# Shaping a nanobody against a mycobacterial OB-fold protein

The starting design is a nanobody set against an OB-fold domain-containing protein from Mycobacteriales. All structures and binding changes here are computed predictions, not measurements.

Target: MIVSLRGTVIDITAHHAVIECAGVGYQVLATPSTLGHLTRGAETFILITMIVREESQTLYGFLDAATRDMFATLPKDVKFITPEVLASATIFGLDNQPRKLDPN

Starting nanobody: QVQLQESGGGLVQAGGSLRLSCAASGSSSMPLSRGWYRQAPGKQRELLASIYFDGGIVYADSVKDRFTISRDNAKNTVYLQINSLKPEDTAVYYCNSEDLDDDYDLDDYWGQGTQVTVSS

Structure prediction before any mutation:
Amino acid sequence: MIVSLRGTVIDITAHHAVIECAGVGYQVLATPSTLGHLTRGAETFILITMIVREESQTLYGFLDAATRDMFATLPKDVKFITPEVLASATIFGLDNQPRKLDPN
Amino acid sequence: QVQLQESGGGLVQAGGSLRLSCAASGSSSMPLSRGWYRQAPGKQRELLASIYFDGGIVYADSVKDRFTISRDNAKNTVYLQINSLKPEDTAVYYCNSEDLDDDYDLDDYWGQGTQVTVSS
Repeated sequence: MIVSLRGTVIDITAHHAVIECAGVGYQVLATPSTLGHLTRGAETFILITMIVREESQTLYGFLDAATRDMFATLPKDVKFITPEVLASATIFGLDNQPRKLDPN
Repeated sequence: QVQLQESGGGLVQAGGSLRLSCAASGSSSMPLSRGWYRQAPGKQRELLASIYFDGGIVYADSVKDRFTISRDNAKNTVYLQINSLKPEDTAVYYCNSEDLDDDYDLDDYWGQGTQVTVSS
């Protein structure tokens, strides 16, 4: 579980930075306020919330613990399985509660 | 589920001002971000301004001198003050909310849009 990074900022975009640590680049998602405090080519220390899923690992970065803790307490919508998904899937025991609806 | 309702659009003369409002209701009272986009006929939807949970604000370069985003957390409402309007600002203006789900995936929610028409 990654909880912090110390390294060189090698890229900054509107939605993420890349922090290089010992030759490894880590993509770190961050708010514009956090990204605005970073400087390309500078060494930085960033706090990390790592989200691990079966098919992905996502790093969220913060410059202070208060912002990291605020992020952790944001309301999270419960995923819903739509009736179309239920009709197309063989899912034992699943009730017909709605799950994530956005087809994005 | 977040529901967004925009208001405050209309017809205005060039050089005029409008204040757009976006009231949110539903399960999320503190989104990751809330923002404003617009789409003119035949063009792609473009970001104008966003405000994040930590208070950070982003403006598109094209509007940063004329538009101001603000938030009233007690009313769960985000505003866009649009000043010095030009005919090229004519578009449908959309409110957006980026919310996290319980897998930390981003869900985008959109209002139906409010028309802003700027006459010369």

Numbering runs sequentially along each chain. The binder's CDR1 and CDR2 cover the target's T31, P32 and a helical patch around F71 and L74. Its acidic CDR3 lies along the target loop bearing K76, D77 and K79. Substitutions always refer to the binder.

## 1. P31I

Does the P31I variant hold the target as well as the start?

Prediction: No, far less well. P31 in CDR1 only grazes target L74, yet the variant has no reliable pose. Proline's rigid ring may shape the loop.

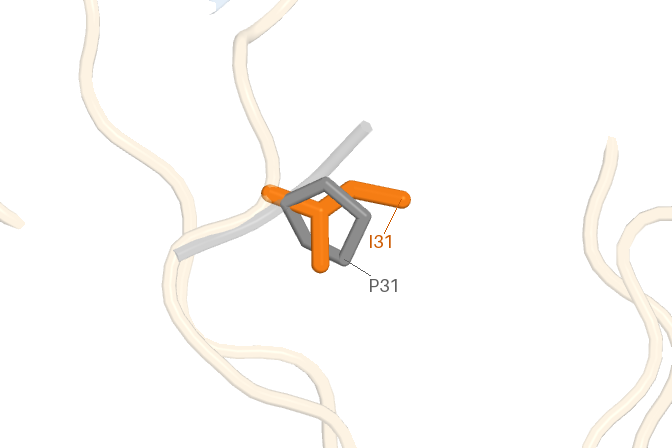
P31I on the earlier pose, old side chain gray and new orange, with no target residues (blue in other close-ups) near enough to draw. Here and below, any dashes link polar atoms that lie close in one sampled model; the text follows the consensus of the predictions, so the two can differ.

## 2. D54N+D101N+Y104M

Assume D54N+D101N+Y104M is introduced. Is binding predicted to drop?

Prediction: Yes, steeply, and no dependable pose emerges. D54 hydrogen-bonds to target T31, D101 leans on target K79, and Y104 packs against target I51, F71 and K76. Losing either the charges or the ring could be responsible.

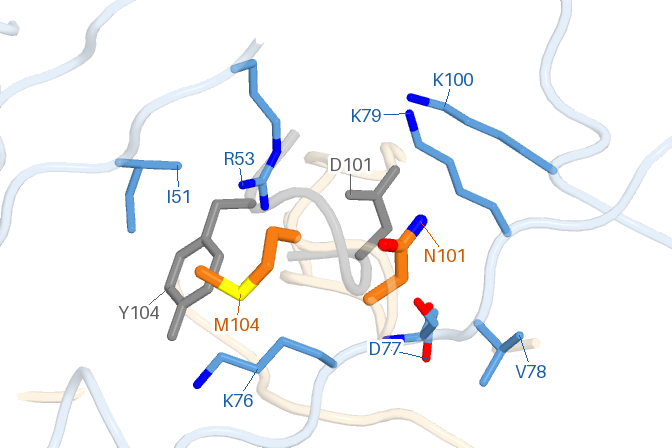
Y104M and D101N on the earlier pose, near target I51, R53 and K76 to K79.

## 3. S28L+D54Y+L100Q

Would S28L+D54Y+L100Q strengthen the grip?

Prediction: No, it weakens greatly, leaving the pose uncertain. S28 only skims the target, but bulky tyrosine may disrupt D54's hydrogen bond to target T31, and polar glutamine may suit target F71 less than L100 does.

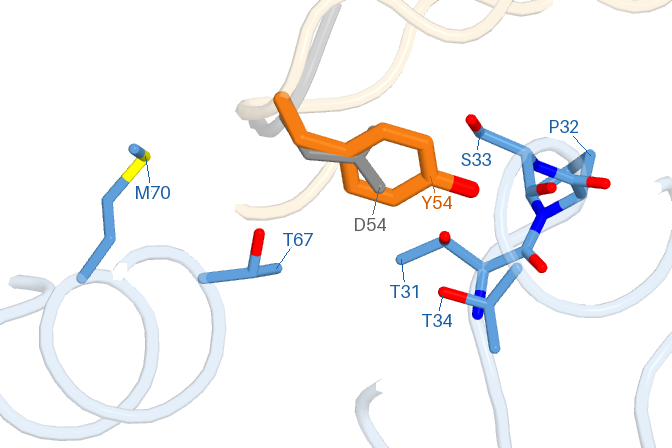
D54Y on the earlier pose, near target T31 to T34, T67 and M70.

## 4. G56S+L100F

Does G56S+L100F hold on as well as before?

Prediction: Yes, and better. G56 in CDR2 hardly reaches target S33, whereas serine packs against target P32 and S33 and hydrogen-bonds to the latter's backbone. In CDR3, L100 meets target F71 and K76, while phenylalanine spans target Y60, F71, L74 and P75, a largely hydrophobic surface suited to a ring.

The pose shifts, parting binder D99 from the like-charged target D77 but breaking D103's salt bridge to target K79. Either substitution could drive the gain, and both enter the running best.

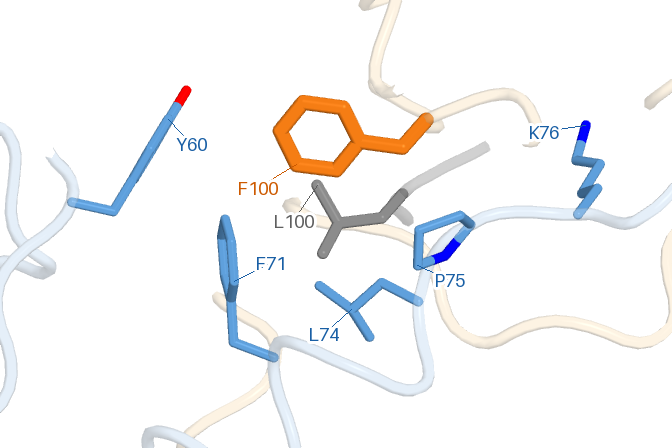
L100F among target Y60, F71, L74, P75 and K76.

## 5. R34M+D102M+D107E

Suppose R34M+D102M+D107E is added. Is binding expected to fall?

Prediction: No, it rises. D102 sits against target D77, acid beside acid. Methionine plausibly relieves that repulsion, and it packs along target P75, K76 and D77. Neither M34 nor E107 makes a lasting contact. The pose moves, and binder S29 gains a backbone hydrogen bond to target K76. All three substitutions are carried forward.

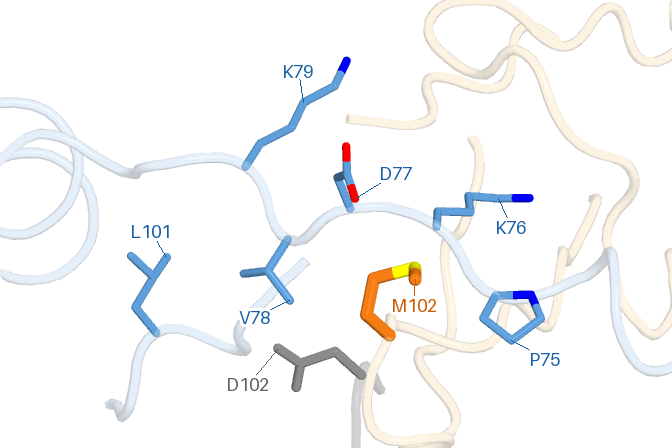
D102M beside target P75 to K79.

## 6. E107D

Would E107D tighten the grip?

Prediction: No, it loosens sharply. Neither acid touches the target steadily, so direct contacts do not explain this. In the shifted pose, binder S29 loses its backbone bond to target K76, and F100 leaves target L74 and P75. Glutamate may support the loop indirectly.

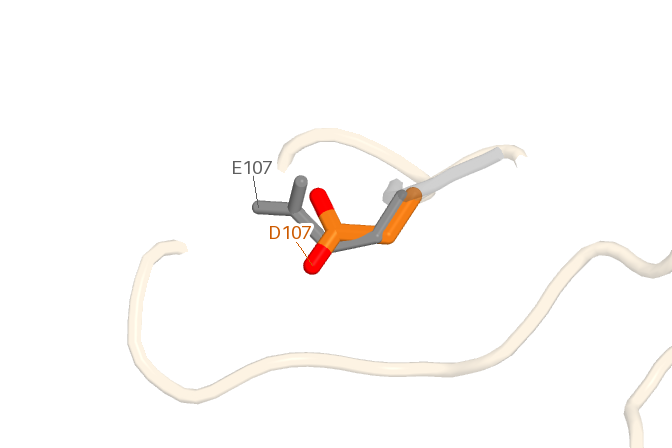
E107D, with the old binder laid onto the new pose and no target residue near enough to draw.

## 7. D99T+Y109V

Does D99T+Y109V hold on as well as the running best?

Prediction: No, much less well. D99 now forms a salt bridge with target K76. Neutral threonine keeps only the packing, and binder S27 and S29 also lose hydrogen bonds to that lysine. The missing charge is a likely cause, though position 109, without steady contact either way, may contribute.

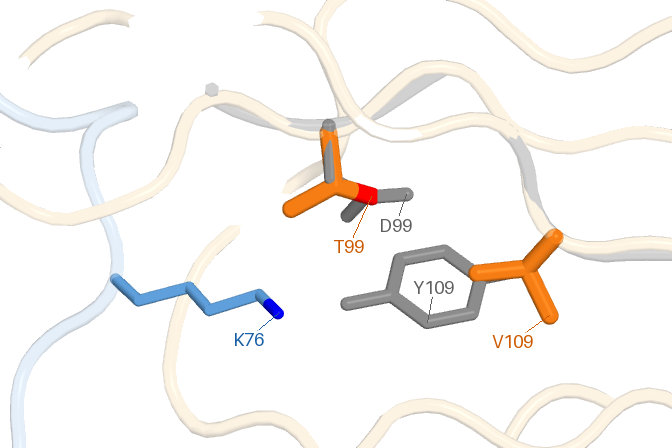
D99T and Y109V with target K76, the old binder laid onto the new pose.

## 8. S29D+F100L+Y104W

Assume S29D+F100L+Y104W is made. Is binding predicted to drop?

Prediction: Yes, it drops, and the pose shifts. Aspartate loses S29's hydrogen bonds to target K76 and the L74 backbone. Leucine gives up F100's reach to target Y60 and L74. Tryptophan preserves Y104's packing on target I51, F71 and P75, so the first two are likelier causes.

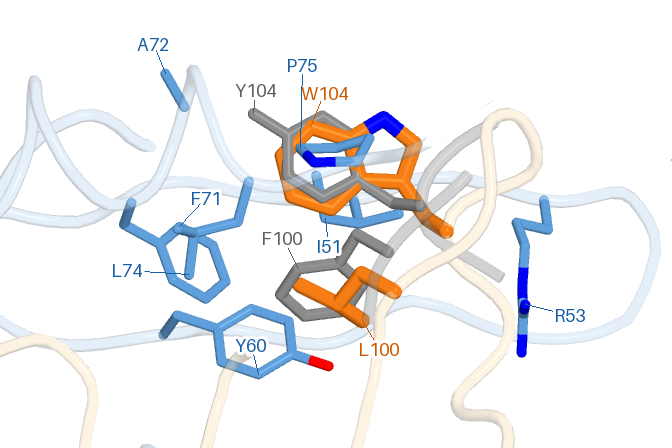
F100L and Y104W among target I51, R53, Y60, F71, L74 and P75.

## 9. S56G+F100Y+M102D

Would S56G+F100Y+M102D strengthen binding?

Prediction: No, it weakens severely, with no trustworthy pose. Glycine removes the hydroxyl that serves target T31 and S33, tyrosine brings one to the hydrophobic patch around target F71, and aspartate returns a charge near target D77. Any could hurt.

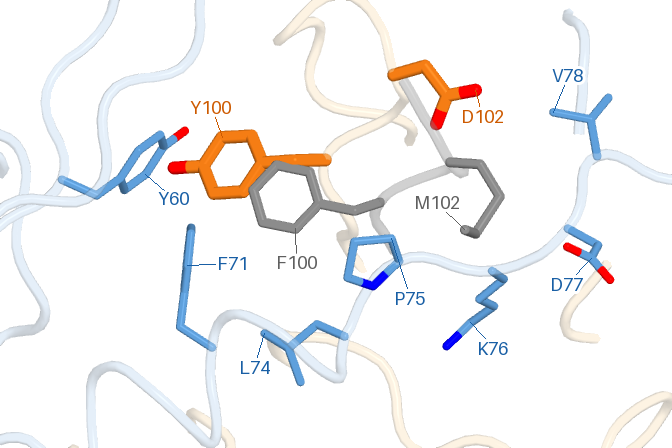
F100Y and M102D on the earlier pose, near target Y60, F71 and L74 to V78.

## 10. Y104T

Does the Y104T variant keep its hold?

Prediction: No, it holds far less well. Tyrosine packs against target I51, F71 and P75, while threonine merely brushes target R53. The pose shifts, and binder S27, S29 and D99 lose contacts with target K76. This site appears to need a large side chain.

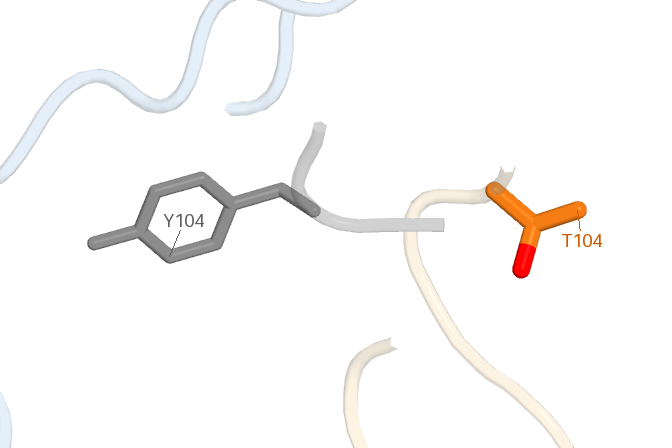
Y104T, with the old binder laid onto the new pose and no target residue near enough to draw.

## 11. G26Y+F53D+Y109G

Suppose G26Y+F53D+Y109G is introduced. Is binding expected to fall?

Prediction: Yes, a long way, and the pose is unresolved. G26 and Y109 have no lasting contacts, whereas F53 nestles among target T31, T67, M70, F71 and L74. Burying a charge there is the most plausible cause, though it is not tested alone.

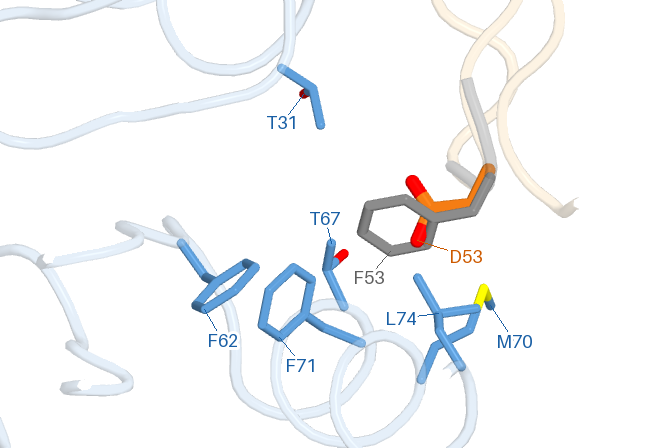
F53D on the earlier pose, among target T31, F62, T67, M70, F71 and L74.

## 12. S56L

Would S56L improve the grip?

Prediction: No, it weakens greatly, and no reliable pose remains. Serine fits against target P32 and hydrogen-bonds to target T31 and the S33 backbone. Leucine lacks the hydroxyl and probably crowds the site.

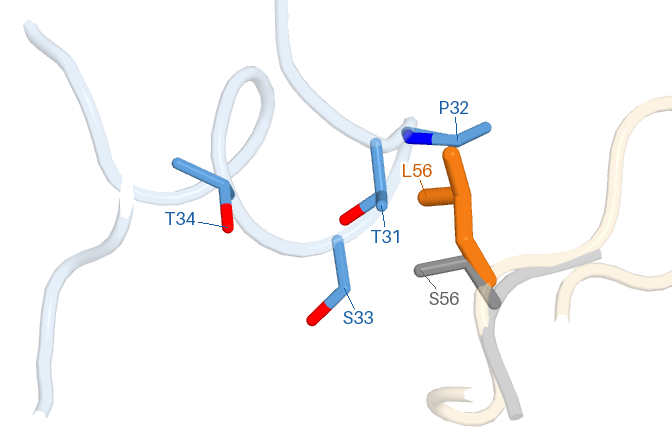
S56L on the earlier pose, beside target T31 to T34.

## 13. Y109F

Does the Y109F variant hold on as well as before?

Prediction: Yes, and better still. Y109 has no steady partner, but phenylalanine packs against target F80, perhaps because a ring without a hydroxyl suits that nonpolar neighbour. Binder D99 also reaches target F80, and D101 bonds to its backbone and packs on target K79, although S27 loses a hydrogen bond to target K76. Y109F joins the running best.

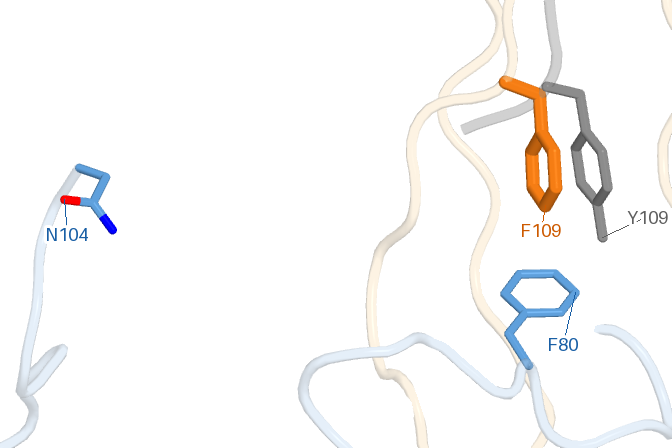
Y109F near target F80 and N104.

## 14. D103S

Assume D103S is made. Is binding predicted to drop?

Prediction: Yes, sharply. D103 again has a salt bridge to target K79, whereas serine only grazes target R53. The pose moves, and binder S27, S29 and D99 lose contacts with target K76. The charge pair seems to steady the wider interface.

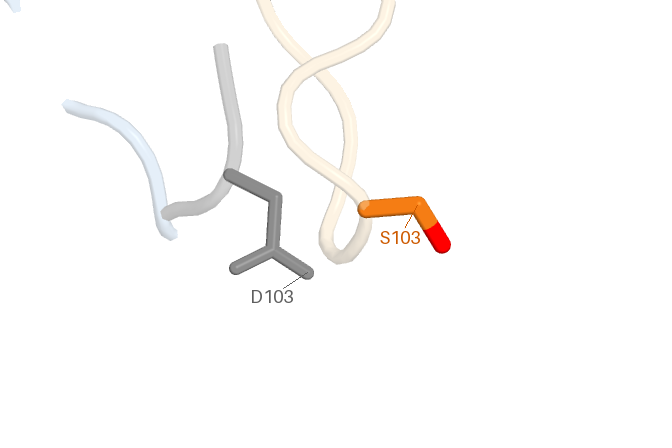
D103S, with the old binder laid onto the new pose and no target residue near enough to draw.

## 15. S56T+D103L+L106M

Would S56T+D103L+L106M strengthen the grip?

Prediction: No, it weakens greatly, without a dependable pose. Leucine cannot replace D103's salt bridge to target K79, which may be explanation enough. Threonine adds bulk beside target P32 and S33, and L106 scarcely reaches target R53, but their effects cannot be separated.

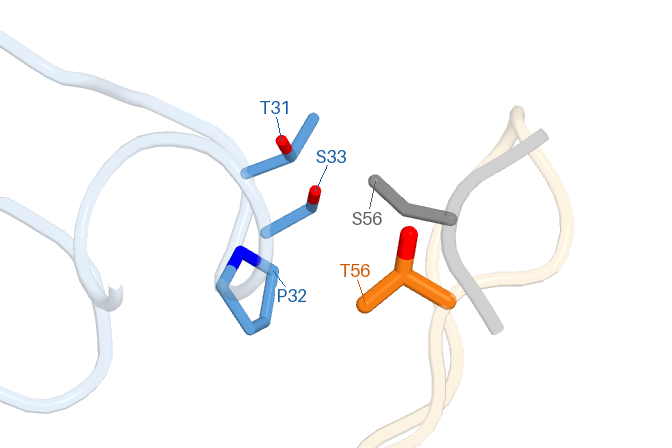
S56T beside target T31, P32 and S33.

## 16. S56G+M102D+F109Y

Does S56G+M102D+F109Y hold on as well as the running best?

Prediction: No, far less well. Glycine loses serine's hydrogen bonds to target T31 and S33. M102 packs along target D77 to K79 and bonds backbone to backbone with target K76 and V78, while aspartate hardly meets that loop. Y109 trades packing on target F80 for a hydrogen bond to target K76, whose salt bridge with binder D99 disappears.

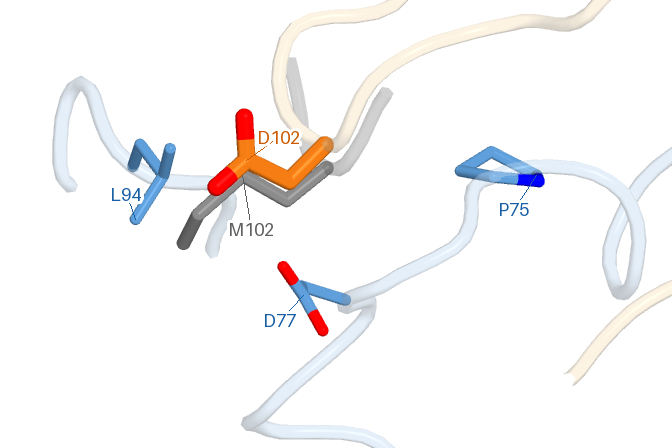
M102D near target P75, D77 and L94, the old binder laid onto the new pose.

## What this target wants

The best overall is design 13, carrying R34M+G56S+L100F+D102M+D107E+Y109F. It is predicted to bind far better than the start, with a confidently modelled interface.

Final nanobody: QVQLQESGGGLVQAGGSLRLSCAASGSSSMPLSMGWYRQAPGKQRELLASIYFDGSIVYADSVKDRFTISRDNAKNTVYLQINSLKPEDTAVYYCNSEDFDMDYDLEDFWGQGTQVTVSS

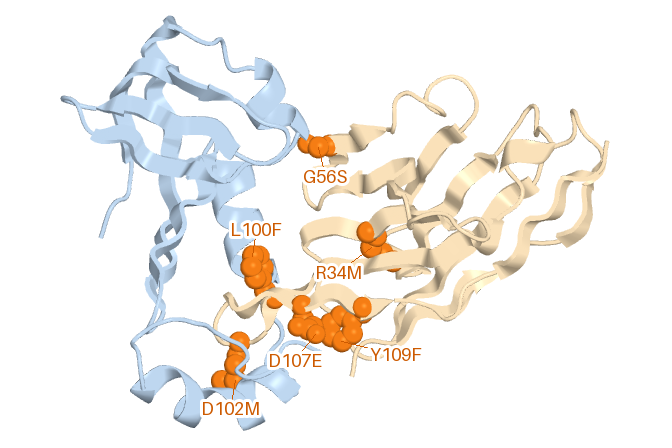
The final complex, target pale blue and binder pale orange, with side chains changed from the start as orange spheres.

The predictions favor aromatic rings at binder positions 53, 100 and 104, around target F71, and phenylalanine at 109 against target F80. They favor acids where the target offers positive charge: binder D99 for K76, D101 and D103 for K79, and D105 for R53 and K79. Beside target D77, methionine appears to suit binder position 102 better than an acid. Small hydrogen-bonding side chains fit the edges, with binder S29 at target L74 and K76, and binder D54 and S56 at target T31 to S33.

Single substitutions argue against leucine at binder position 56, a small residue at 104, and losing the charge at 103. Evidence for positions 29, 53, 54 and 99 to 102 comes from combined changes and contacts, so it is less certain. The predictions also favor keeping binder P31 and E107, whose replacement is costly even where they make little direct contact.